Target, a sigma-70 family RNA polymerase sigma factor: MADPMTMSRLKAYRRNASAIEDIKAELSGKYVADSISVCTPPSYTPHSTRIDGFLPSGDTLSLLCEQARLEREQRSVEEFIKGIEDYQTRRMFVLKFIKGKTYLQIAMQVSGGRMSESGVRMKIQRYLQEK

Starting nanobody, numbered sequentially along its chain: EVQLLESGGGEVQPGGSLRLSCAASGFTMSNYPNSWYRQAPGKQREWVSVISHDDIIIYAESVKGRFTISRDNAKNTLYLQMSSLRAEDTAVYYCTSTEPRRSKPRRSITYWGQGTLVTVKP

Backbone model:
């Protein structure tokens, strides 16, 4: 059963994206000859020689699992936002949680200033309460 | 004393299936990441799959879609269900568990079983 989307999970999106990049950088330093891309979409190079000699340690496997856990969470947030039917509301969520805009910036960009920043905040909050 | 004992290996025709088991004793397997590795004759050992303590599962690309890792916590046993077997899957398969060292970074301990042989022949 899927957990409900919350403000806390949405607010973590950008932090999680940064954490994923940090893990990728750490994994890159652990592989010399071949890289493993099991936690990222690897379909772009299926028959490369990168598997030869690859033997990840338990610590490397733990990082891969953490990356996979974070990527699953990111997809869940992205799917939630993509499923918002109202275009204006969906755009507010993208600008706030994916792009990291302030409520003032969103108010200007979405309504040309007709909606106040508190109006944007309230609309986001009401949408989450209804869902 | 920590022990991992693999079983279920054997000879199988291409396209066939086998289920490997790894019974753990001396520790609780679900507290740690558990992995399968394999080593074909004359080749370097390679990783096959991992299941984390919280059931995050990852497969090597060469086995994705054909192999399924699982764990039965009540039996303290790790499994690898292998389907659509190919000649290149012929190898000794090893079960592992990795105990992280919390107080010092990057110093985990990995326990290994003795392996079970899988042979895929026409």
């Amino acid at each position: 059963m899927a957990d409900p989307m919350t403000m806390s999970r949405l607010k973590a999106y950008r932090r999680n994206a940064s954490a994923i990049e940090d893990i990728k950088a750490e994994l890159s330093g652990k592989y010399v000859a071949d890289s493993i891309s099991v936690c990222t979409p690897p379909s772009y190079t299926p028959h490369s020689t990168r598997i030869d000699g690859f033997l990840p340690s338990g610590d490397t496997l733990s990082l891969l699992c953490e990356q996979a856990r974070l990527e699953r969470e990111q997809r869940s947030v992205e799917e939630f936002i993509k499923g918002i039917e109202d275009y204006q509301t969906r755009r507010m969520f993208v600008l706030k949680f994916i792009k990291g805009k302030t409520y003032l910036q969103i108010a200007m960009q979405v309504s040309g200033g007709r909606m106040s920043e508190s109006g944007v905040r309230m609309k986001i909050q009401r949408y989450l309460q209804e869902k | 004393e920590v022990q991992l004992l693999e079983s279920g290996g054997g000879e199988v025709q291409p396209g066939g299936s086998l289920r490997l088991s790894c019974a753990a004793s001396g520790f609780t397997m679900s507290n740690y990441p558990n992995s399968w590795y394999r080593q074909a004759p004359g080749k370097q050992r390679e990783w096959v799959s991992v299941i984390s303590h919280d059931d995050i599962i990852i497969y090597a690309e060469s086995v994705k879609g054909r192999f399924t890792i699982s764990r039965d916590n009540a039996k303290n046993t790790l499994y690898l269900q292998m389907s659509s077997l190919r000649a290149e899957d012929t190898a000794v398969y090893y079960c592992t568990s990795t105990e992280p060292r919390r107080s010092k970074p990057r110093r985990s301990i990995t326990y290994w079983g003795q392996g079970t042989l899988v042979t895929v022949k026409p």

All structures and outcomes here come from comparing computed predictions, and none is measured.

## Round 1: I58→L

The binder's I58, in CDR2, rests against target L64 and C65. Mutation I58→L, predicted affinity flag: up. Leucine keeps both contacts, so its different branching may simply fit this helix better. The variant becomes the incumbent.

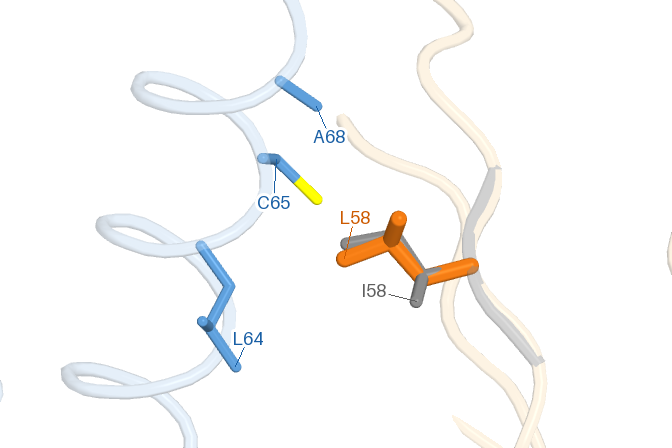
I58→L beside target L64, C65 and A68, with the old side chain gray, the new one orange and target residues blue. These views use one predicted model apiece and draw its polar contacts as dashes; some don't hold up in repeat predictions, and the text doesn't count them.

## Round 2: P33→T, S35→V, V50→W

In CDR1, P33 grazes target S62 and S35 grazes target L61, while V50 in CDR2 meets target L61 and C65. Once these mutations are introduced, the predicted interaction weakens sharply. No reliable pose emerges. Tryptophan may crowd the helix, but its effect is not isolated. The incumbent stays.

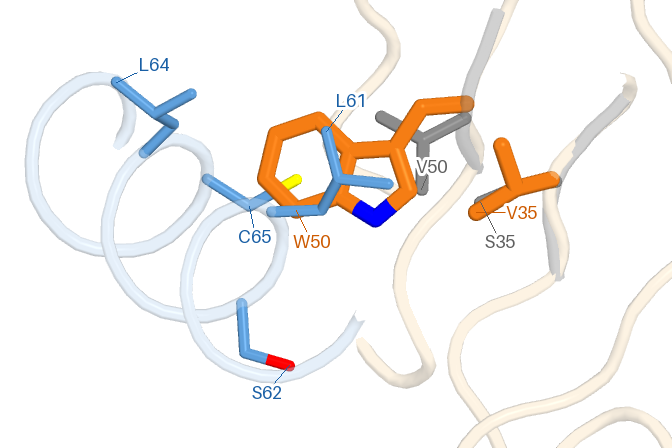
V50→W and S35→V overlaid on the earlier pose, with target L61, S62, L64 and C65.

## Round 3: S108→K

S108 in CDR3 hydrogen-bonds to target D59. The S108→K variant, set against the incumbent, is a weaker predicted binder and is dropped. The pose moves, and lysine lies against D59 without a hydrogen bond or salt bridge. A short hydroxyl group apparently suits this aspartate better than a long, oppositely charged side chain.

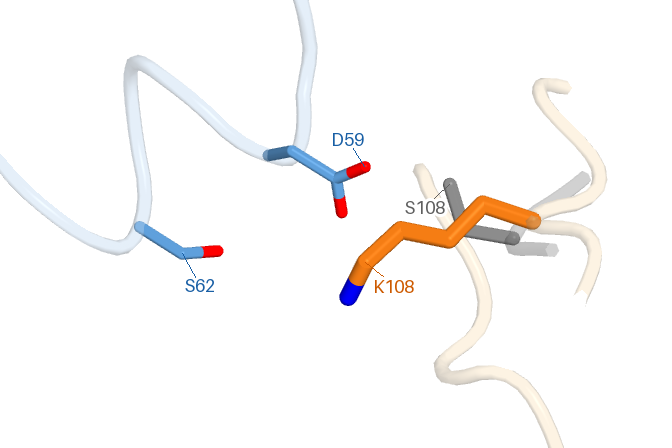
S108→K with target D59 and S62.

## Round 4: P33→S, S35→W, S52→V

Binder P33 and S35 only brush target S62 and L61, respectively, and S52 in CDR2 sits against target C65. Predicted affinity flag for the trio: far down. The binder cannot be placed with confidence. Tryptophan may be too large for position 35, though either other mutation could contribute. None is kept.

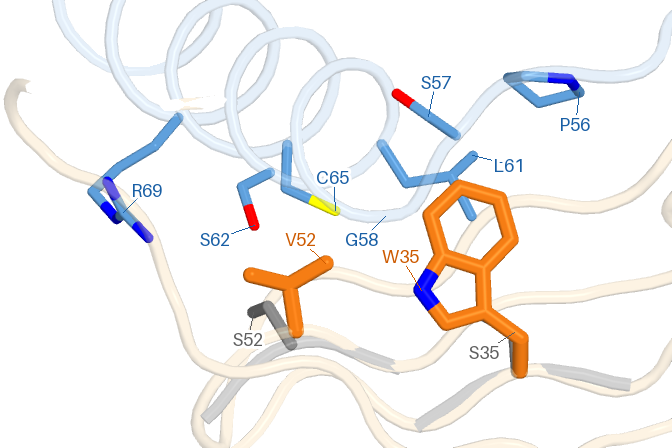
S35→W and S52→V overlaid on the earlier pose, with target residues including L61, S62 and C65.

## Round 5: S35→L, S108→H

Binder S35 lightly touches target L61, and binder S108 hydrogen-bonds to target D59. With both mutations in place, modelled binding weakens greatly, and the incumbent stands. There is no dependable pose to inspect. Added bulk at 35 and removal of the hydroxyl at 108 are both plausible costs.

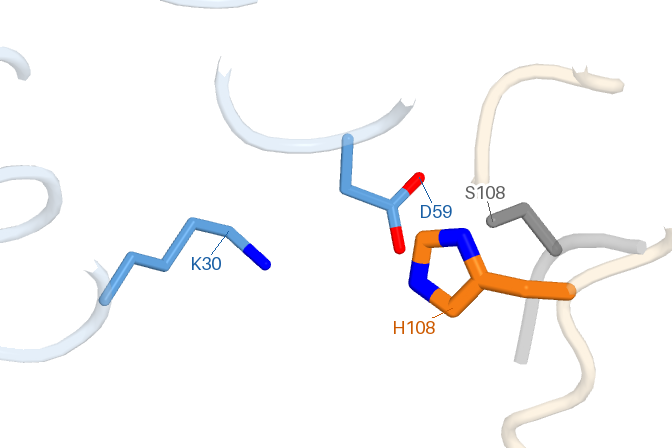
S108→H overlaid on the earlier pose, with target K30 and D59.

## Round 6: V50→Y

The binder's V50 lies against target L61 and C65. Compared with the incumbent, V50→Y is predicted to bind more weakly. Tyrosine reaches the same residues, but the binder shifts: its Y37 loses a hydrogen bond to the target's P56 backbone, and its S52 and T98 leave target C65 and G58. The ring probably pushes the surfaces apart. Valine stays.

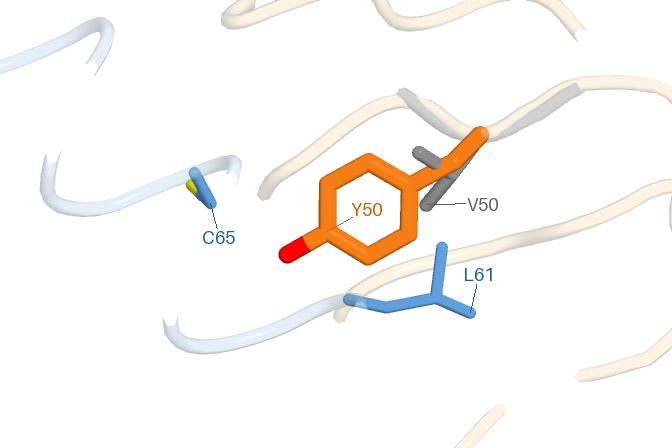
V50→Y with target L61 and C65.

## Round 7: L58→I, E99→Q

Binder L58 contacts target L64 and C65, while E99 in CDR3 has no lasting target contact. Predicted affinity flag for the pair: far down. No trustworthy pose results, and both are discarded. Since the starting design docks with isoleucine at 58, suspicion falls on E99→Q. The glutamate may help shape CDR3.

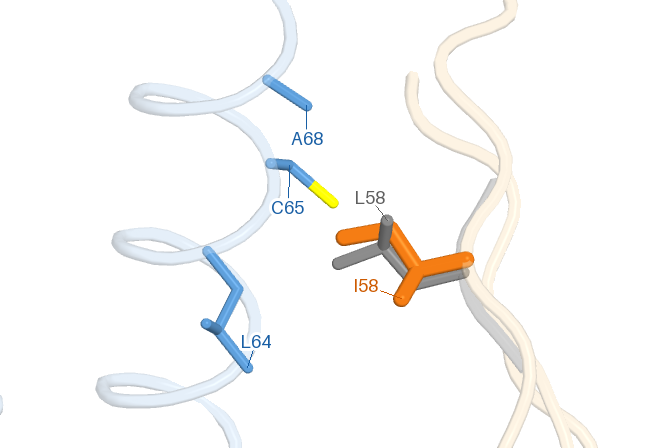
L58→I with target L64, C65 and A68.

## Round 8: P33→L, T98→S

Binder P33 skims target S62, and T98 in CDR3 rests on target G58. Once both mutations are introduced, the predicted interaction strengthens. In an adjusted pose, L33 covers target G58, L61 and S62, S98 only grazes G58, and binder R101 gains a salt bridge to target E26. Leucine plausibly fills space along the helix, although neither mutation is tested alone. This is the new incumbent.

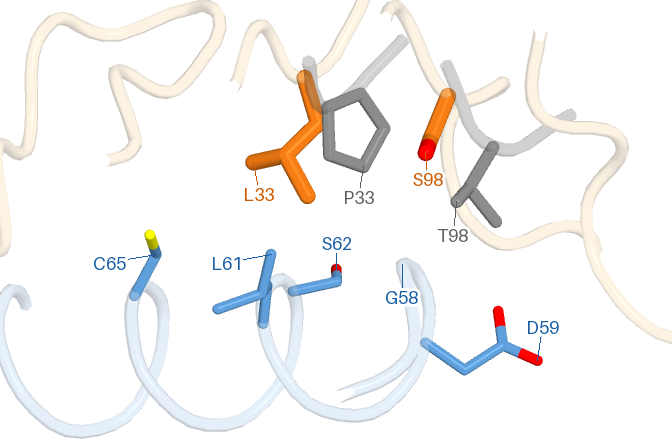
P33→L and T98→S with target G58, D59, L61, S62 and C65.

## Round 9: L33→H, S108→V

Binder L33 contacts target G58, L61 and S62, and binder S108 hydrogen-bonds to target D59. Against the incumbent, this variant is a much weaker predicted binder and is set aside. The pose changes: H33 hydrogen-bonds to S62 and V108 meets G58, while binder Y37 reaches L61 and binder R101 gains a backbone hydrogen bond with S62. These gains seemingly cannot replace leucine's packing and the bond to D59.

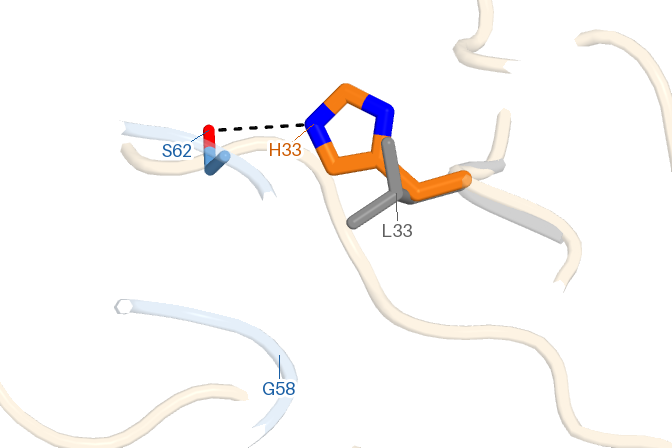
L33→H with target G58 and S62.

## Round 10: R107→P, I109→P

In CDR3, R107 brushes target D59 and I109 has no consistent target partner. Predicted affinity flag for the pair: flat. Neither proline holds a target contact, though the binder moves and its R101 gains a backbone hydrogen bond with target S62. The replaced side chains appear dispensable, but the incumbent is unchanged.

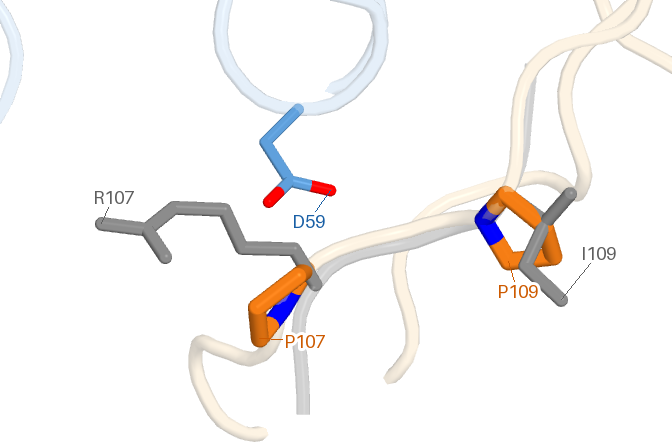
R107→P and I109→P with target D59.

## Round 11: S103→D

S103 in CDR3 makes no sustained contact with the target. Once S103→D is introduced, the modelled interaction persists essentially unaltered. Aspartate finds no partner either, which probably explains why the charge is tolerated. It is not carried forward.

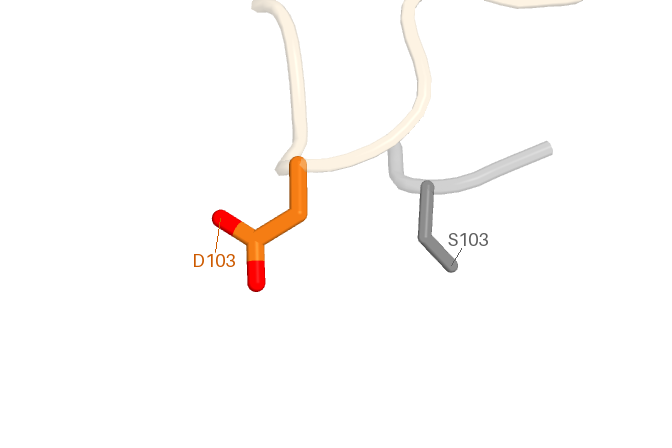
S103→D, with no target residue near enough to draw.

## Round 12: V50→Y, R101→E

Binder V50 meets target L61 and C65, while R101 in CDR3 forms a salt bridge with target E26 and touches S62. The variant is predicted to bind far more weakly than the incumbent and is dropped. Its placement is uncertain. Tyrosine was already unfavorable alone, and glutamate may add repulsion from E26.

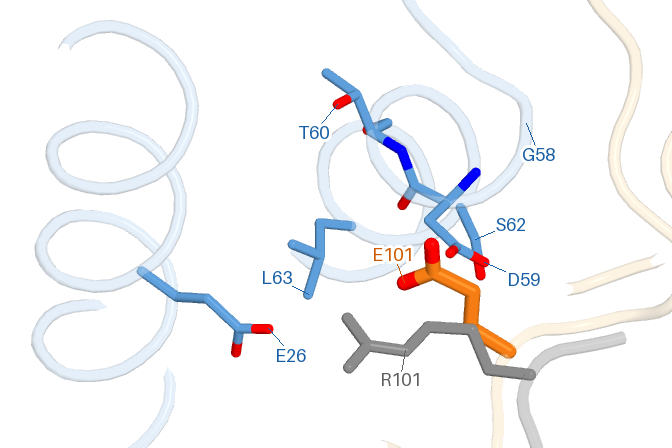
R101→E overlaid on the earlier pose, with target residues including E26, D59 and S62.

## Round 13: L33→E, V50→I

Binder L33 lies on target G58, L61 and S62, and binder V50 on L61 and C65. Predicted affinity flag for the pair: far down. In the altered pose, E33 has no stable contact and I50 retains only C65. Binder I56 gains target A68, but binder Y37 loses its hydrogen bond to target P56. A charge likely suits the patch around L61 poorly, though isoleucine's bulk may also matter. Neither is kept.

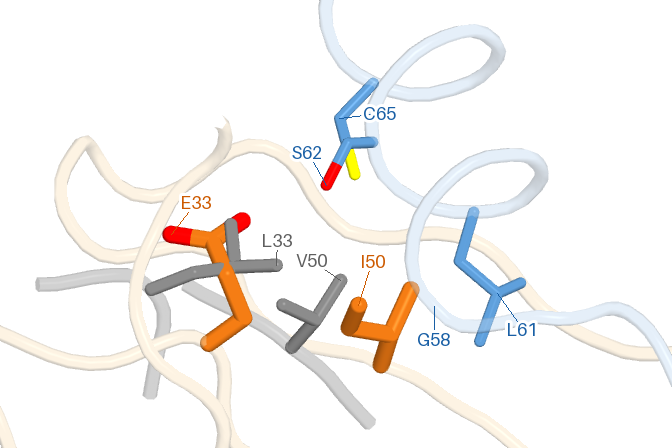
L33→E and V50→I with target G58, L61, S62 and C65.

## Round 14: I56→M

I56 in CDR2 leans on target C65 and R69. With I56→M in place, predicted binding stays about the same. Methionine keeps both contacts and adds target A68, a gain perhaps offset by its flexibility. The incumbent keeps isoleucine.

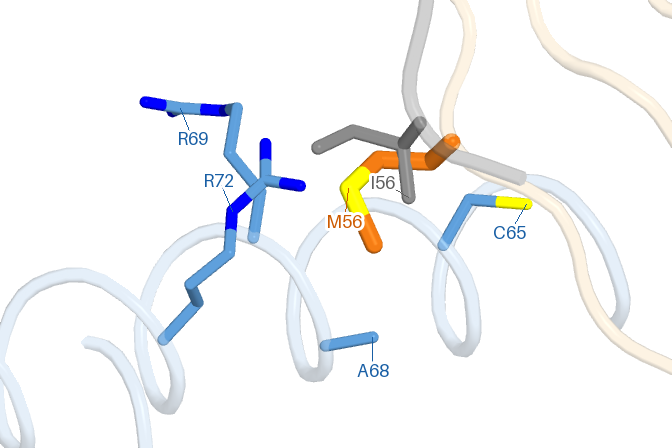
I56→M with target C65, A68, R69 and R72.

## Round 15: V50→L, R107→K

Binder V50 contacts target L61 and C65, and binder R107 just reaches target D59. Set against the incumbent, the variant is a far weaker predicted binder and is discarded. No convincing pose forms. Since position 107 tolerated proline, the likelier cause is leucine, another enlargement at 50.

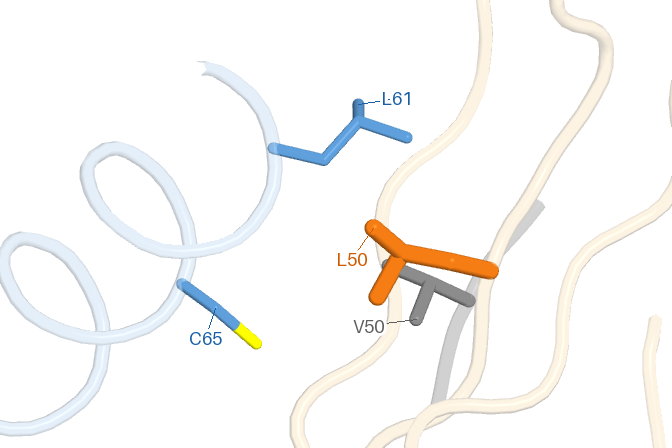
V50→L with target L61 and C65.

## Round 16: P105→D, R107→P, I109→P

In CDR3, P105 and I109 lack persistent target contacts, and R107 grazes target D59. Predicted affinity flag for the trio: up. D105 and P109 still find no steady partner, P107 brushes D59, and binder D54 now lies near the like-charged target E66. These contacts do not explain the gain. The prolines alone were neutral in round 10, so P105→D appears to make the difference in their company, perhaps through loop shape. All three join the incumbent.

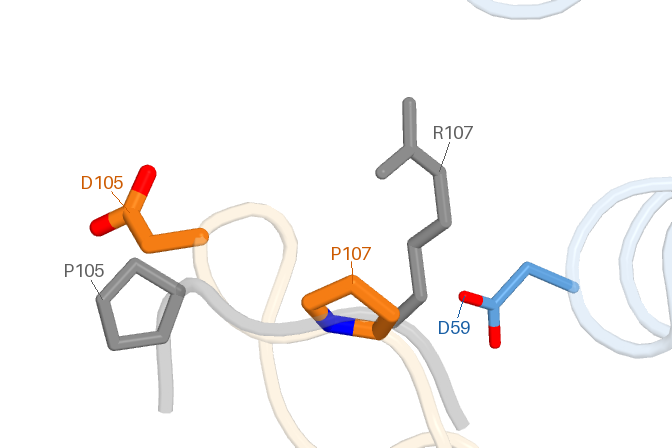
R107→P and P105→D with target D59.

## The resulting design

The best design carries P33→L, I58→L, T98→S, P105→D, R107→P and I109→P. It is predicted to bind far better than the start, with moderate confidence in the modelled interface.

Its sequence: EVQLLESGGGEVQPGGSLRLSCAASGFTMSNYLNSWYRQAPGKQREWVSVISHDDIILYAESVKGRFTISRDNAKNTLYLQMSSLRAEDTAVYYCTSSEPRRSKDRPSPTYWGQGTLVTVKP

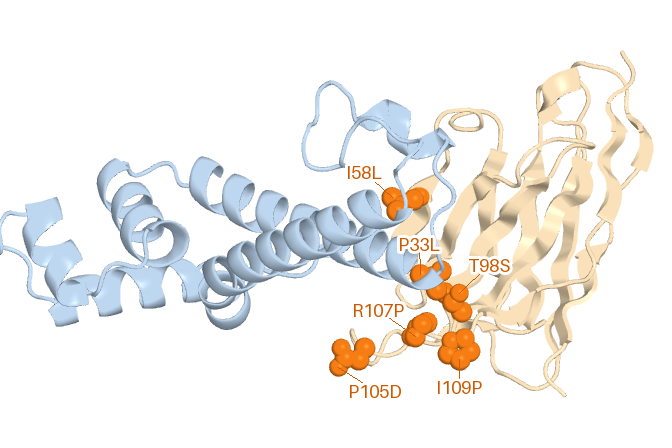
The whole complex, with the target pale blue, the binder pale orange and side chains that differ from the start as orange spheres.

## What this target wants

The predictions favor closely fitted aliphatic side chains along the target helix bearing L61, L64 and C65: leucine at binder positions 33 and 58, valine at 50, and isoleucine or methionine at 56. The binder's framework residues Y37, R45 and W47, never mutated here, cover the adjoining target loop at L55 and P56.

Around this patch, the favored design has a small hydrogen-bonding serine at 108 for target D59, a positive R101 for target E26 and a negative D54 for target R69. CDR3 residues with little target contact may still matter, so the predictions favor keeping E99 and combining D105 with prolines at 107 and 109.

They argue against enlarging binder V50 or replacing S108. Larger residues at 35, histidine or glutamate at 33, and charge reversal at 101 also look unfavorable, though that evidence comes only from combined mutations.